User: The target is a MoaD family protein from Eubacteriales: MRNSRSWVCKMPRGGWLGMMGLNEGKDSMVTISVVFQGNYRLLTGQGRVEIQLPQGSSVNDLIAYLADRYGGDLRDQLIDPGTGKVWSLMALAVNGKILNSVEKFSLILKTGDEVLFLPPALGG

The starting design is a 64-residue minibinder: PSLMEQVIDLFDEAKANGDKMAMENRRTILYYVMEYAREKGASEAELRELMRVYNEMKAAIAAQ

Where do they meet?

Model: Binder helix 2 lies across a largely hydrophobic target surface, including strand residues Val35, Ala91 and Leu116 and the Pro119–Leu122 loop, with Gln37, Arg41 and Glu114 at the edge. Helix 1 meets the target's Gly96–Asn100 stretch. Every structure and binding outcome here is computed, not measured.

User: The first step is p.Gln6Ile + p.Arg26Phe + p.Glu39Asp. Gln6 hydrogen-bonds to the backbone of target Gly96 and Ile98, Arg26 grazes target Leu89, and Glu39 engages target Gln37 and Arg41. Is this expected to enhance or reduce affinity?

Model: Expected to reduce it greatly, with no reliable bound arrangement. Isoleucine cannot make Gln6's hydrogen bonds and aspartate has less reach than glutamate, so either may contribute. The start remains the working design.

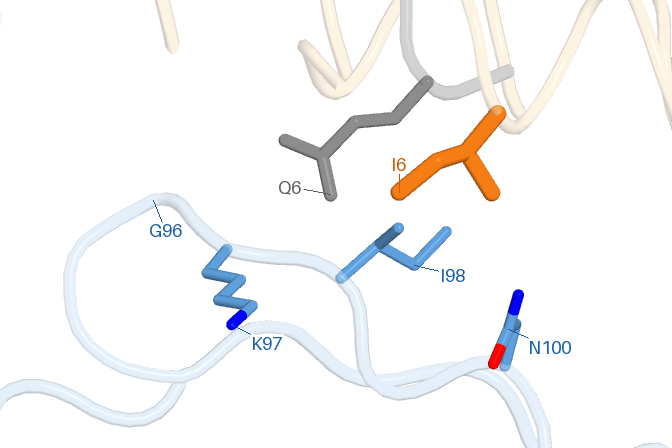
Position 6, p.Gln6Ile, near target Gly96 and Ile98, with the old side chain gray, the new one orange and target residues blue. Each close-up shows one of several predicted models, with close polar atoms joined by dashes; only those that persist from model to model count as bonds in the text.

User: Categorise p.Asn25Phe + p.Tyr36Arg. Asn25 hydrogen-bonds to target Pro120's backbone; Tyr36 rests on target Val35 and Leu116 and hydrogen-bonds to Glu114.

Model: Affinity-reducing, by prediction. Phe25 lies against target Leu89 and Pro120. Arg36 forms a salt bridge with target Glu114 but approaches Arg48, and Glu39 loses its bond to target Gln37. Charge repulsion may offset the new bridge.

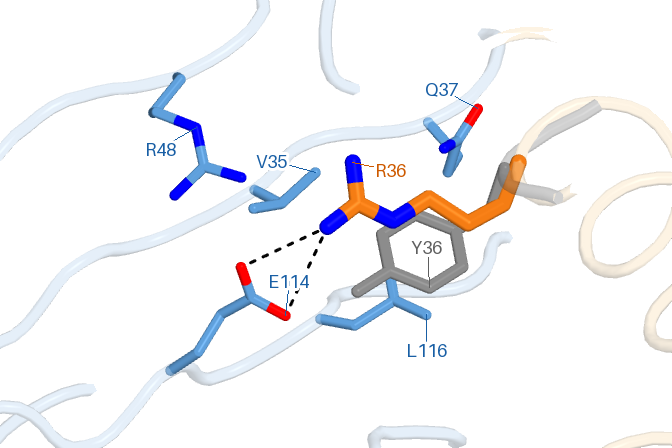
The p.Tyr36Arg mutation among target Val35, Arg48, Glu114 and Leu116.

User: Pro1 has no lasting target contact, while Glu39 has its hydrogen bond and salt bridge. Any benefit from p.Pro1Leu + p.Glu39Trp?

Model: No predicted benefit, no harm, so neither is kept. Trp39 leans on target Val35 and Arg48, and Tyr36 gains contact with target Gln37. That packing may compensate for the lost polar bonds.

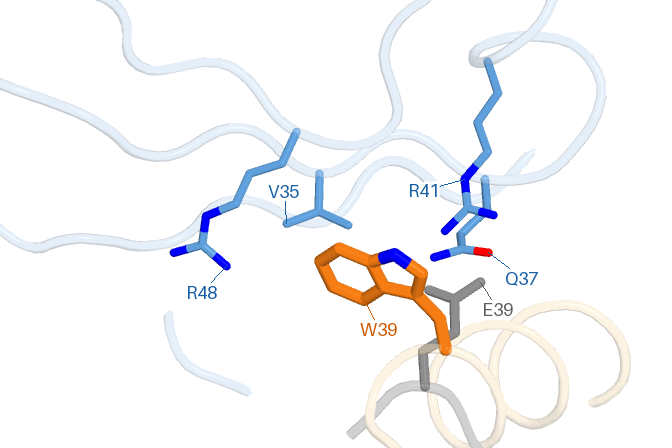
The p.Glu39Trp mutation with target Val35, Gln37, Arg41 and Arg48.

User: Arg26 only brushes target Leu89, and Met34 makes no consistent contact. Can p.Arg26Gln + p.Met34Arg out-bind the working design?

Model: Yes, it is predicted to, and it becomes the working design. Neither new residue holds the target. Asn25's backbone partner shifts from target Pro120 to Ala121, Ile29 reaches target Leu118, and Thr28 and Tyr32 leave target Leu122. These shifts don't clearly explain the gain.

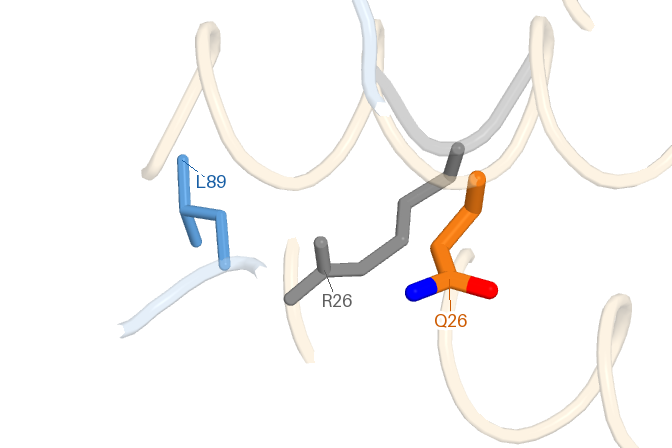
The p.Arg26Gln mutation beside target Leu89.

User: Glu24 skims target Ala121, Glu35 skims target Gln37, and Glu39 pairs with target Gln37 and Arg41. True or false: p.Glu24Asn + p.Glu35Lys + p.Glu39Leu weakens binding.

Model: True, predicted binding is much weaker. Asn24 and Lys35 stay marginal, and Leu39 loses contact without finding tryptophan's substitute packing. Removing three acids may also be unfavorable near the target's arginines.

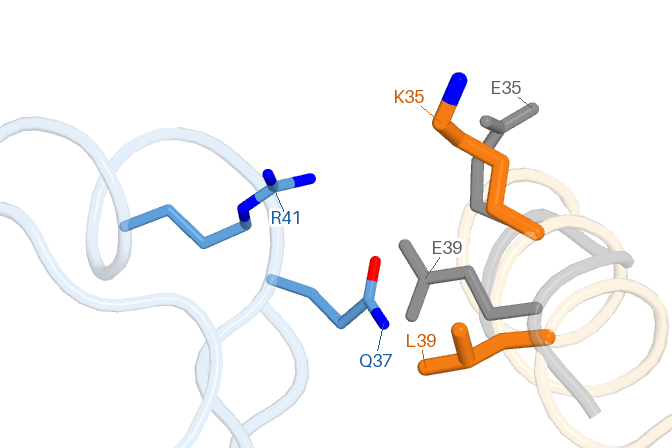
The p.Glu39Leu and p.Glu35Lys mutations near target Gln37 and Arg41.

User: Tyr32 sits on target Gln37, Gly38 and Pro119, Tyr36 on target Val35 and Leu116, and Lys40 near target Arg48. Should p.Tyr32Phe + p.Tyr36Arg + p.Lys40Arg raise or lower affinity?

Model: It is expected to lower it sharply. Phe32 keeps the same partners, Arg40 makes no stable contact, and Ile29 leaves target Leu118. Arg36 again lies between target Glu114 and Arg48. Both Arg36 variants lose ground, suggesting that a neutral ring suits this spot better.

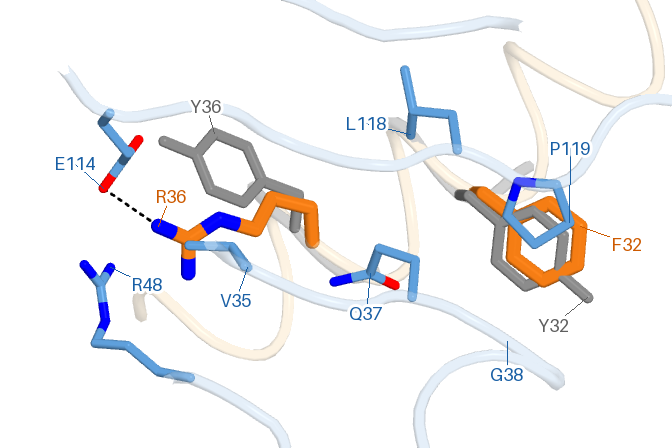
The p.Tyr36Arg and p.Tyr32Phe mutations with target Val35, Gln37, Arg48, Glu114 and Pro119.

User: How would you classify p.Leu3Phe + p.Leu10Phe + p.Glu35Met? Leu3 touches target Gly96 and Ile98, Leu10 touches target Ile98 and Asn100, and Glu35 is peripheral.

Model: As affinity-reducing in the model. Phe3 adds target Ala93 and Leu116, Phe10 retains leucine's partners, and Met35 stays peripheral. The contacts don't account for the loss, though rigid rings may fit less comfortably than leucines.

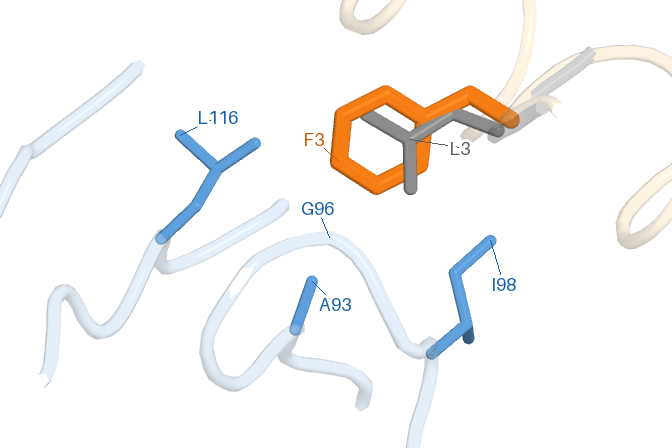
The p.Leu3Phe mutation against target Ala93, Gly96, Ile98 and Leu116.

User: Thr28 rests on target Ala121, and Val33 grazes target Leu118. Does p.Thr28Ser + p.Val33Leu help?

Model: No, it is a large predicted liability. Ser28 adds a hydrogen bond to target Pro119's backbone, and Leu33 brushes target Leu116 and Leu118, but Glu39 loses target Gln37. The altered side-chain sizes may change how helix 2 sits.

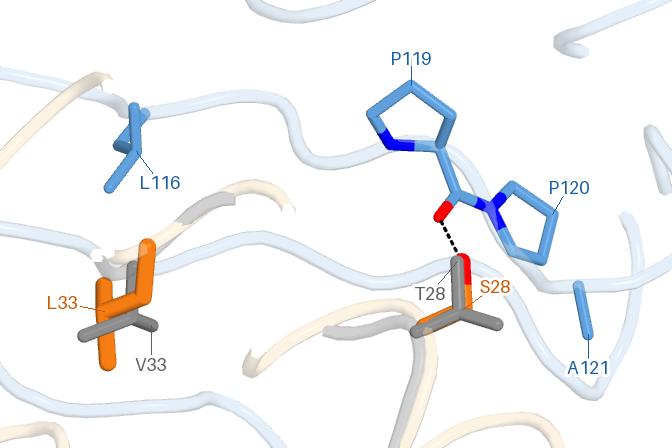
The p.Thr28Ser and p.Val33Leu mutations near target Leu116, Pro119 and Ala121.

User: Asn25 bonds to target Ala121's backbone, and Lys40 sits near the like-charged target Arg48. Can p.Asn25Tyr + p.Lys40Asn beat the working design?

Model: No, the prediction is a tie, and neither is kept. Tyr25 bonds to the backbone of target Leu89 and Ala91 and touches Pro120, while Asn40 removes the charge repulsion. Position 25 apparently tolerates a ring, but the extra contacts bring no net gain.

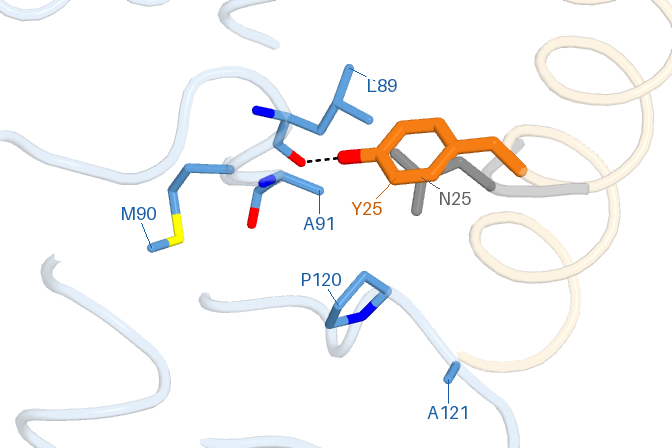
The p.Asn25Tyr mutation among target Leu89, Ala91, Pro120 and Ala121.

User: Gln6 holds the target backbone at Gly96 and Ile98, and Ile29 covers target Ala91 and Leu118. True or false: p.Gln6Val + p.Ile29Thr makes a weaker binder.

Model: True, far weaker by prediction, with no dependable placement. Valine cannot replace the amide's hydrogen bonds, and threonine brings a hydroxyl to a hydrophobic patch. Either could be responsible.

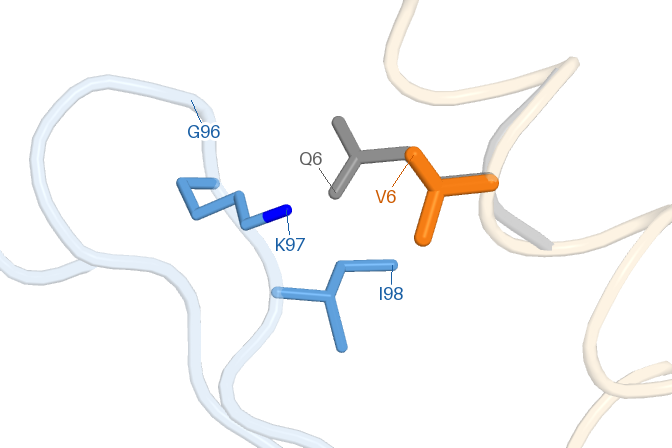
The p.Gln6Val variant overlaid on the earlier design's pose, by target Gly96, Lys97 and Ile98.

User: Leu3 lies against target Gly96 and Ile98, and Glu35 hardly reaches target Gln37. Is p.Leu3Ala + p.Glu35Gln expected to be enhancing or reducing?

Model: Expected to be strongly reducing, and the binder's position becomes uncertain. Losing leucine's hydrophobic bulk is the likelier cause, although every variant that removes Glu35 also fares worse.

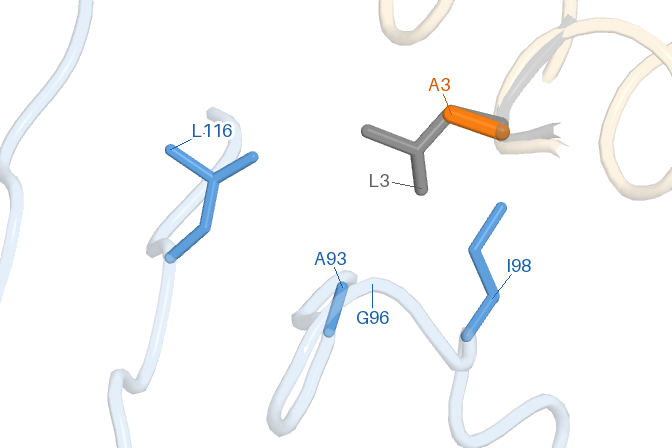
The p.Leu3Ala variant overlaid on the earlier design's pose, near target Ala93, Gly96, Ile98 and Leu116.

User: Categorise p.Leu3Pro + p.Gln6Asn, which changes both residues contacting target Gly96 and Ile98.

Model: Severely affinity-reducing in the prediction, without a trustworthy bound structure. Proline offers less reach and may distort the helix's start. Asparagine keeps the amide but is one carbon shorter, perhaps too short to meet the target backbone.

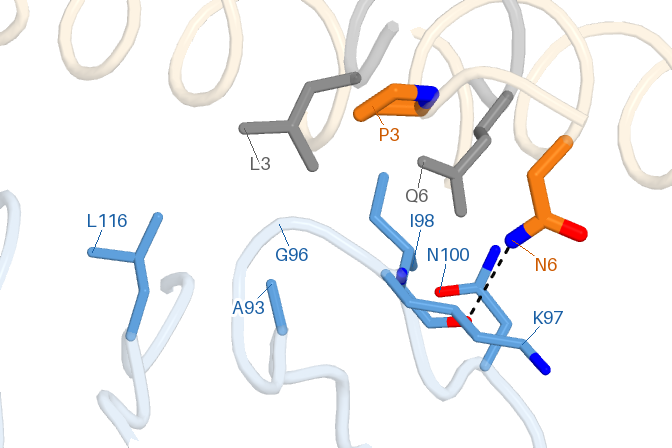
The p.Gln6Asn and p.Leu3Pro mutations near target Gly96, Lys97 and Ile98.

User: Glu24 brushes target Ala121, and Glu39 bridges to target Arg41. Anything to gain from p.Glu24Tyr + p.Glu39Lys?

Model: Nothing; it is a predicted liability. Tyr24 stays marginal, and Lys39 places positive charge beside target Arg41. Swapping attraction for repulsion probably outweighs a new hydrogen bond from Tyr32's backbone to target Gln37.

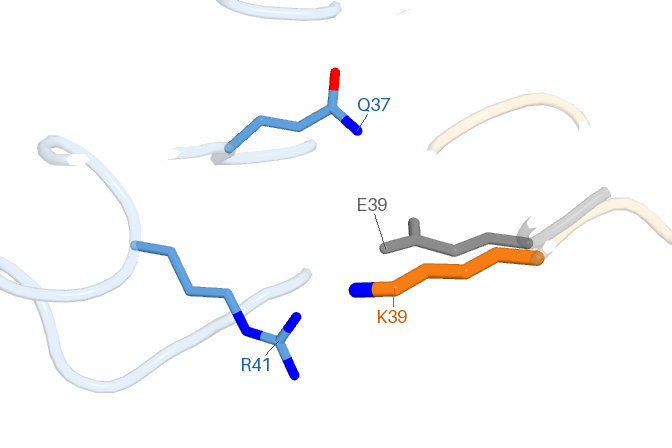
The p.Glu39Lys mutation beside target Gln37 and Arg41.

User: Leu3 and Leu10 both touch target Ile98. Can p.Leu3Phe + p.Leu10Arg bind more tightly than the working design?

Model: No, it is predicted to fall far short. Phe3 spreads as before, while Arg10 leaves target Ile98 and approaches the positive Lys104. This loss exceeds that of the earlier Phe3 variant, which points toward Arg10 without isolating it.

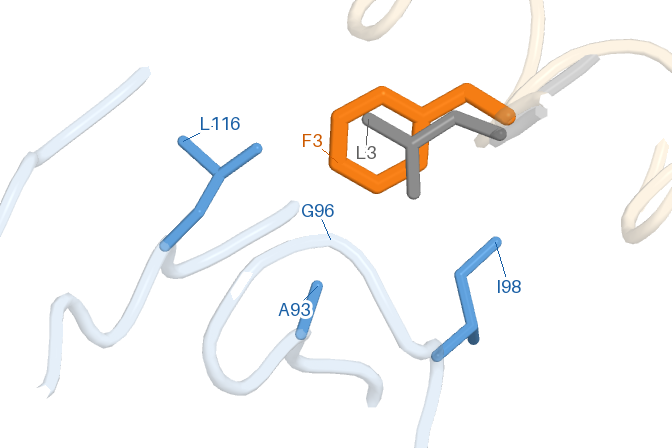
The p.Leu3Phe mutation with target Ala93, Gly96, Ile98 and Leu116.

User: Thr28 contacts target Ala121, and Lys40 neighbors target Arg48. True or false: p.Thr28Asp + p.Lys40Asn weakens binding.

Model: True, computed binding weakens. Asp28 still touches target Ala121, Asn40 grazes target Arg48, and Ile29 loses target Leu118. Asn40 also appears in a tie, so suspicion falls on aspartate's charge against a nonpolar loop.

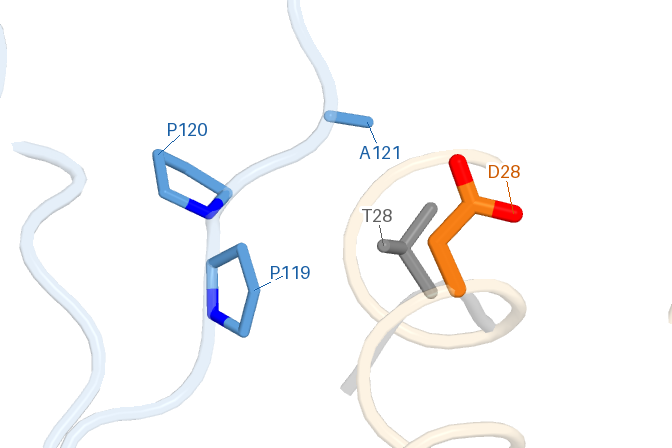
The p.Thr28Asp mutation beside target Pro119, Pro120 and Ala121.

User: Leu3 meets target Gly96 and Ile98, Met21 meets target Gly124, and Ile29 meets target Ala91 and Leu118. Which way is p.Leu3His + p.Met21Leu + p.Ile29Lys expected to move affinity?

Model: Far downward, in the prediction, and no convincing complex emerges. Histidine and lysine bring polarity to two hydrophobic contacts, and burying lysine's charge is probably especially costly.

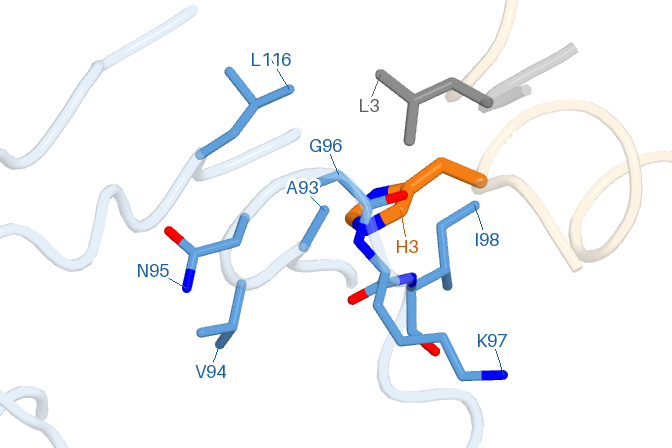
The p.Leu3His variant overlaid on the earlier design's pose, near target Ala93, Gly96, Ile98 and Leu116.

User: Asn25 bonds to target Ala121's backbone, while Gln26 and Leu30 have no persistent contacts. Classify p.Asn25Ala + p.Gln26Arg + p.Leu30Met.

Model: Affinity-enhancing, by prediction, and all three are kept. Ala25 nestles against target Leu89 and Pro120, the restored Arg26 hydrogen-bonds to Leu89's backbone, and Met30 stays off the target. Thr28 and Tyr31 gain target Leu122 and Ile29 gains Met90, though Leu10 leaves target Asn100. A small residue at 25 may let helix 2 settle closer, but no mutation is tested alone.

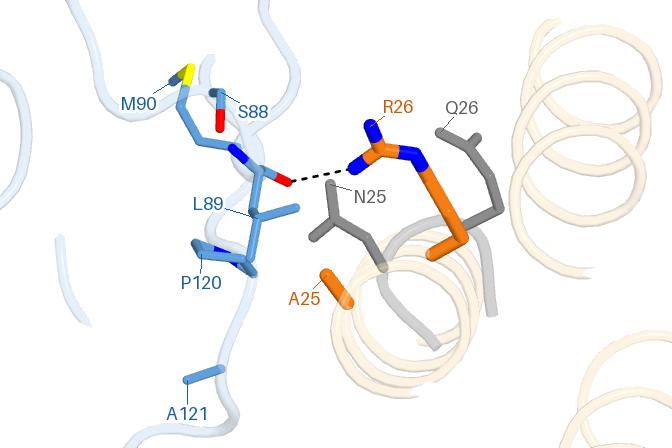
The p.Asn25Ala and p.Gln26Arg mutations near target Leu89, Met90, Pro120 and Ala121.

User: Which design is best overall?

Model: This latest working design, predicted to bind far better than the start, with a confidently modelled interface. Its net changes are p.Asn25Ala + p.Leu30Met + p.Met34Arg: PSLMEQVIDLFDEAKANGDKMAMEARRTIMYYVREYAREKGASEAELRELMRVYNEMKAAIAAQ

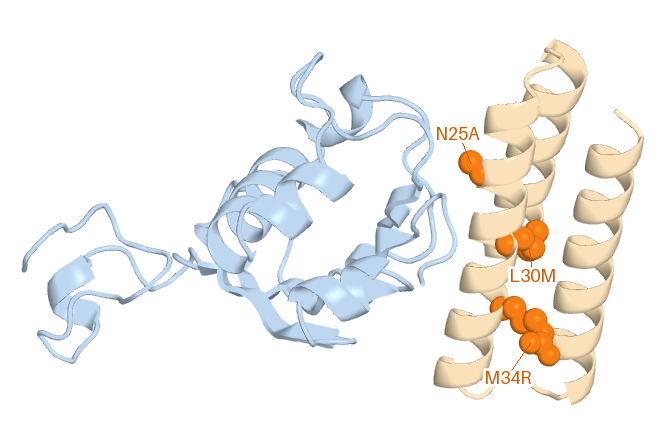
The final complex, target pale blue and binder pale orange, with side chains that differ from the start as orange spheres.

User: What does this target want from a binder?

Model: The predictions favor Leu3 and Leu10 around target Ile98, with Gln6's long amide bonding to the neighboring target backbone. On helix 2, they favor Ala25 with Arg26 by target Leu89, Thr28 against the Pro120–Leu122 loop, and hydrophobic Ile29 over target Ala91 and Leu118. Tyr32 and Tyr36 supply aromatic packing and hydrogen bonds, and Glu39 complements target Arg41, though tryptophan seems tolerated there.

Because the mutations come in groups, individual preferences are inferences. The predictions disfavor shortening Gln6, replacing Leu3, putting polarity at 29 or an acid at 28, and placing positive charge at 10, 36 or 39, near the target's own basic residues. Extra contacts alone do not reliably improve predicted binding.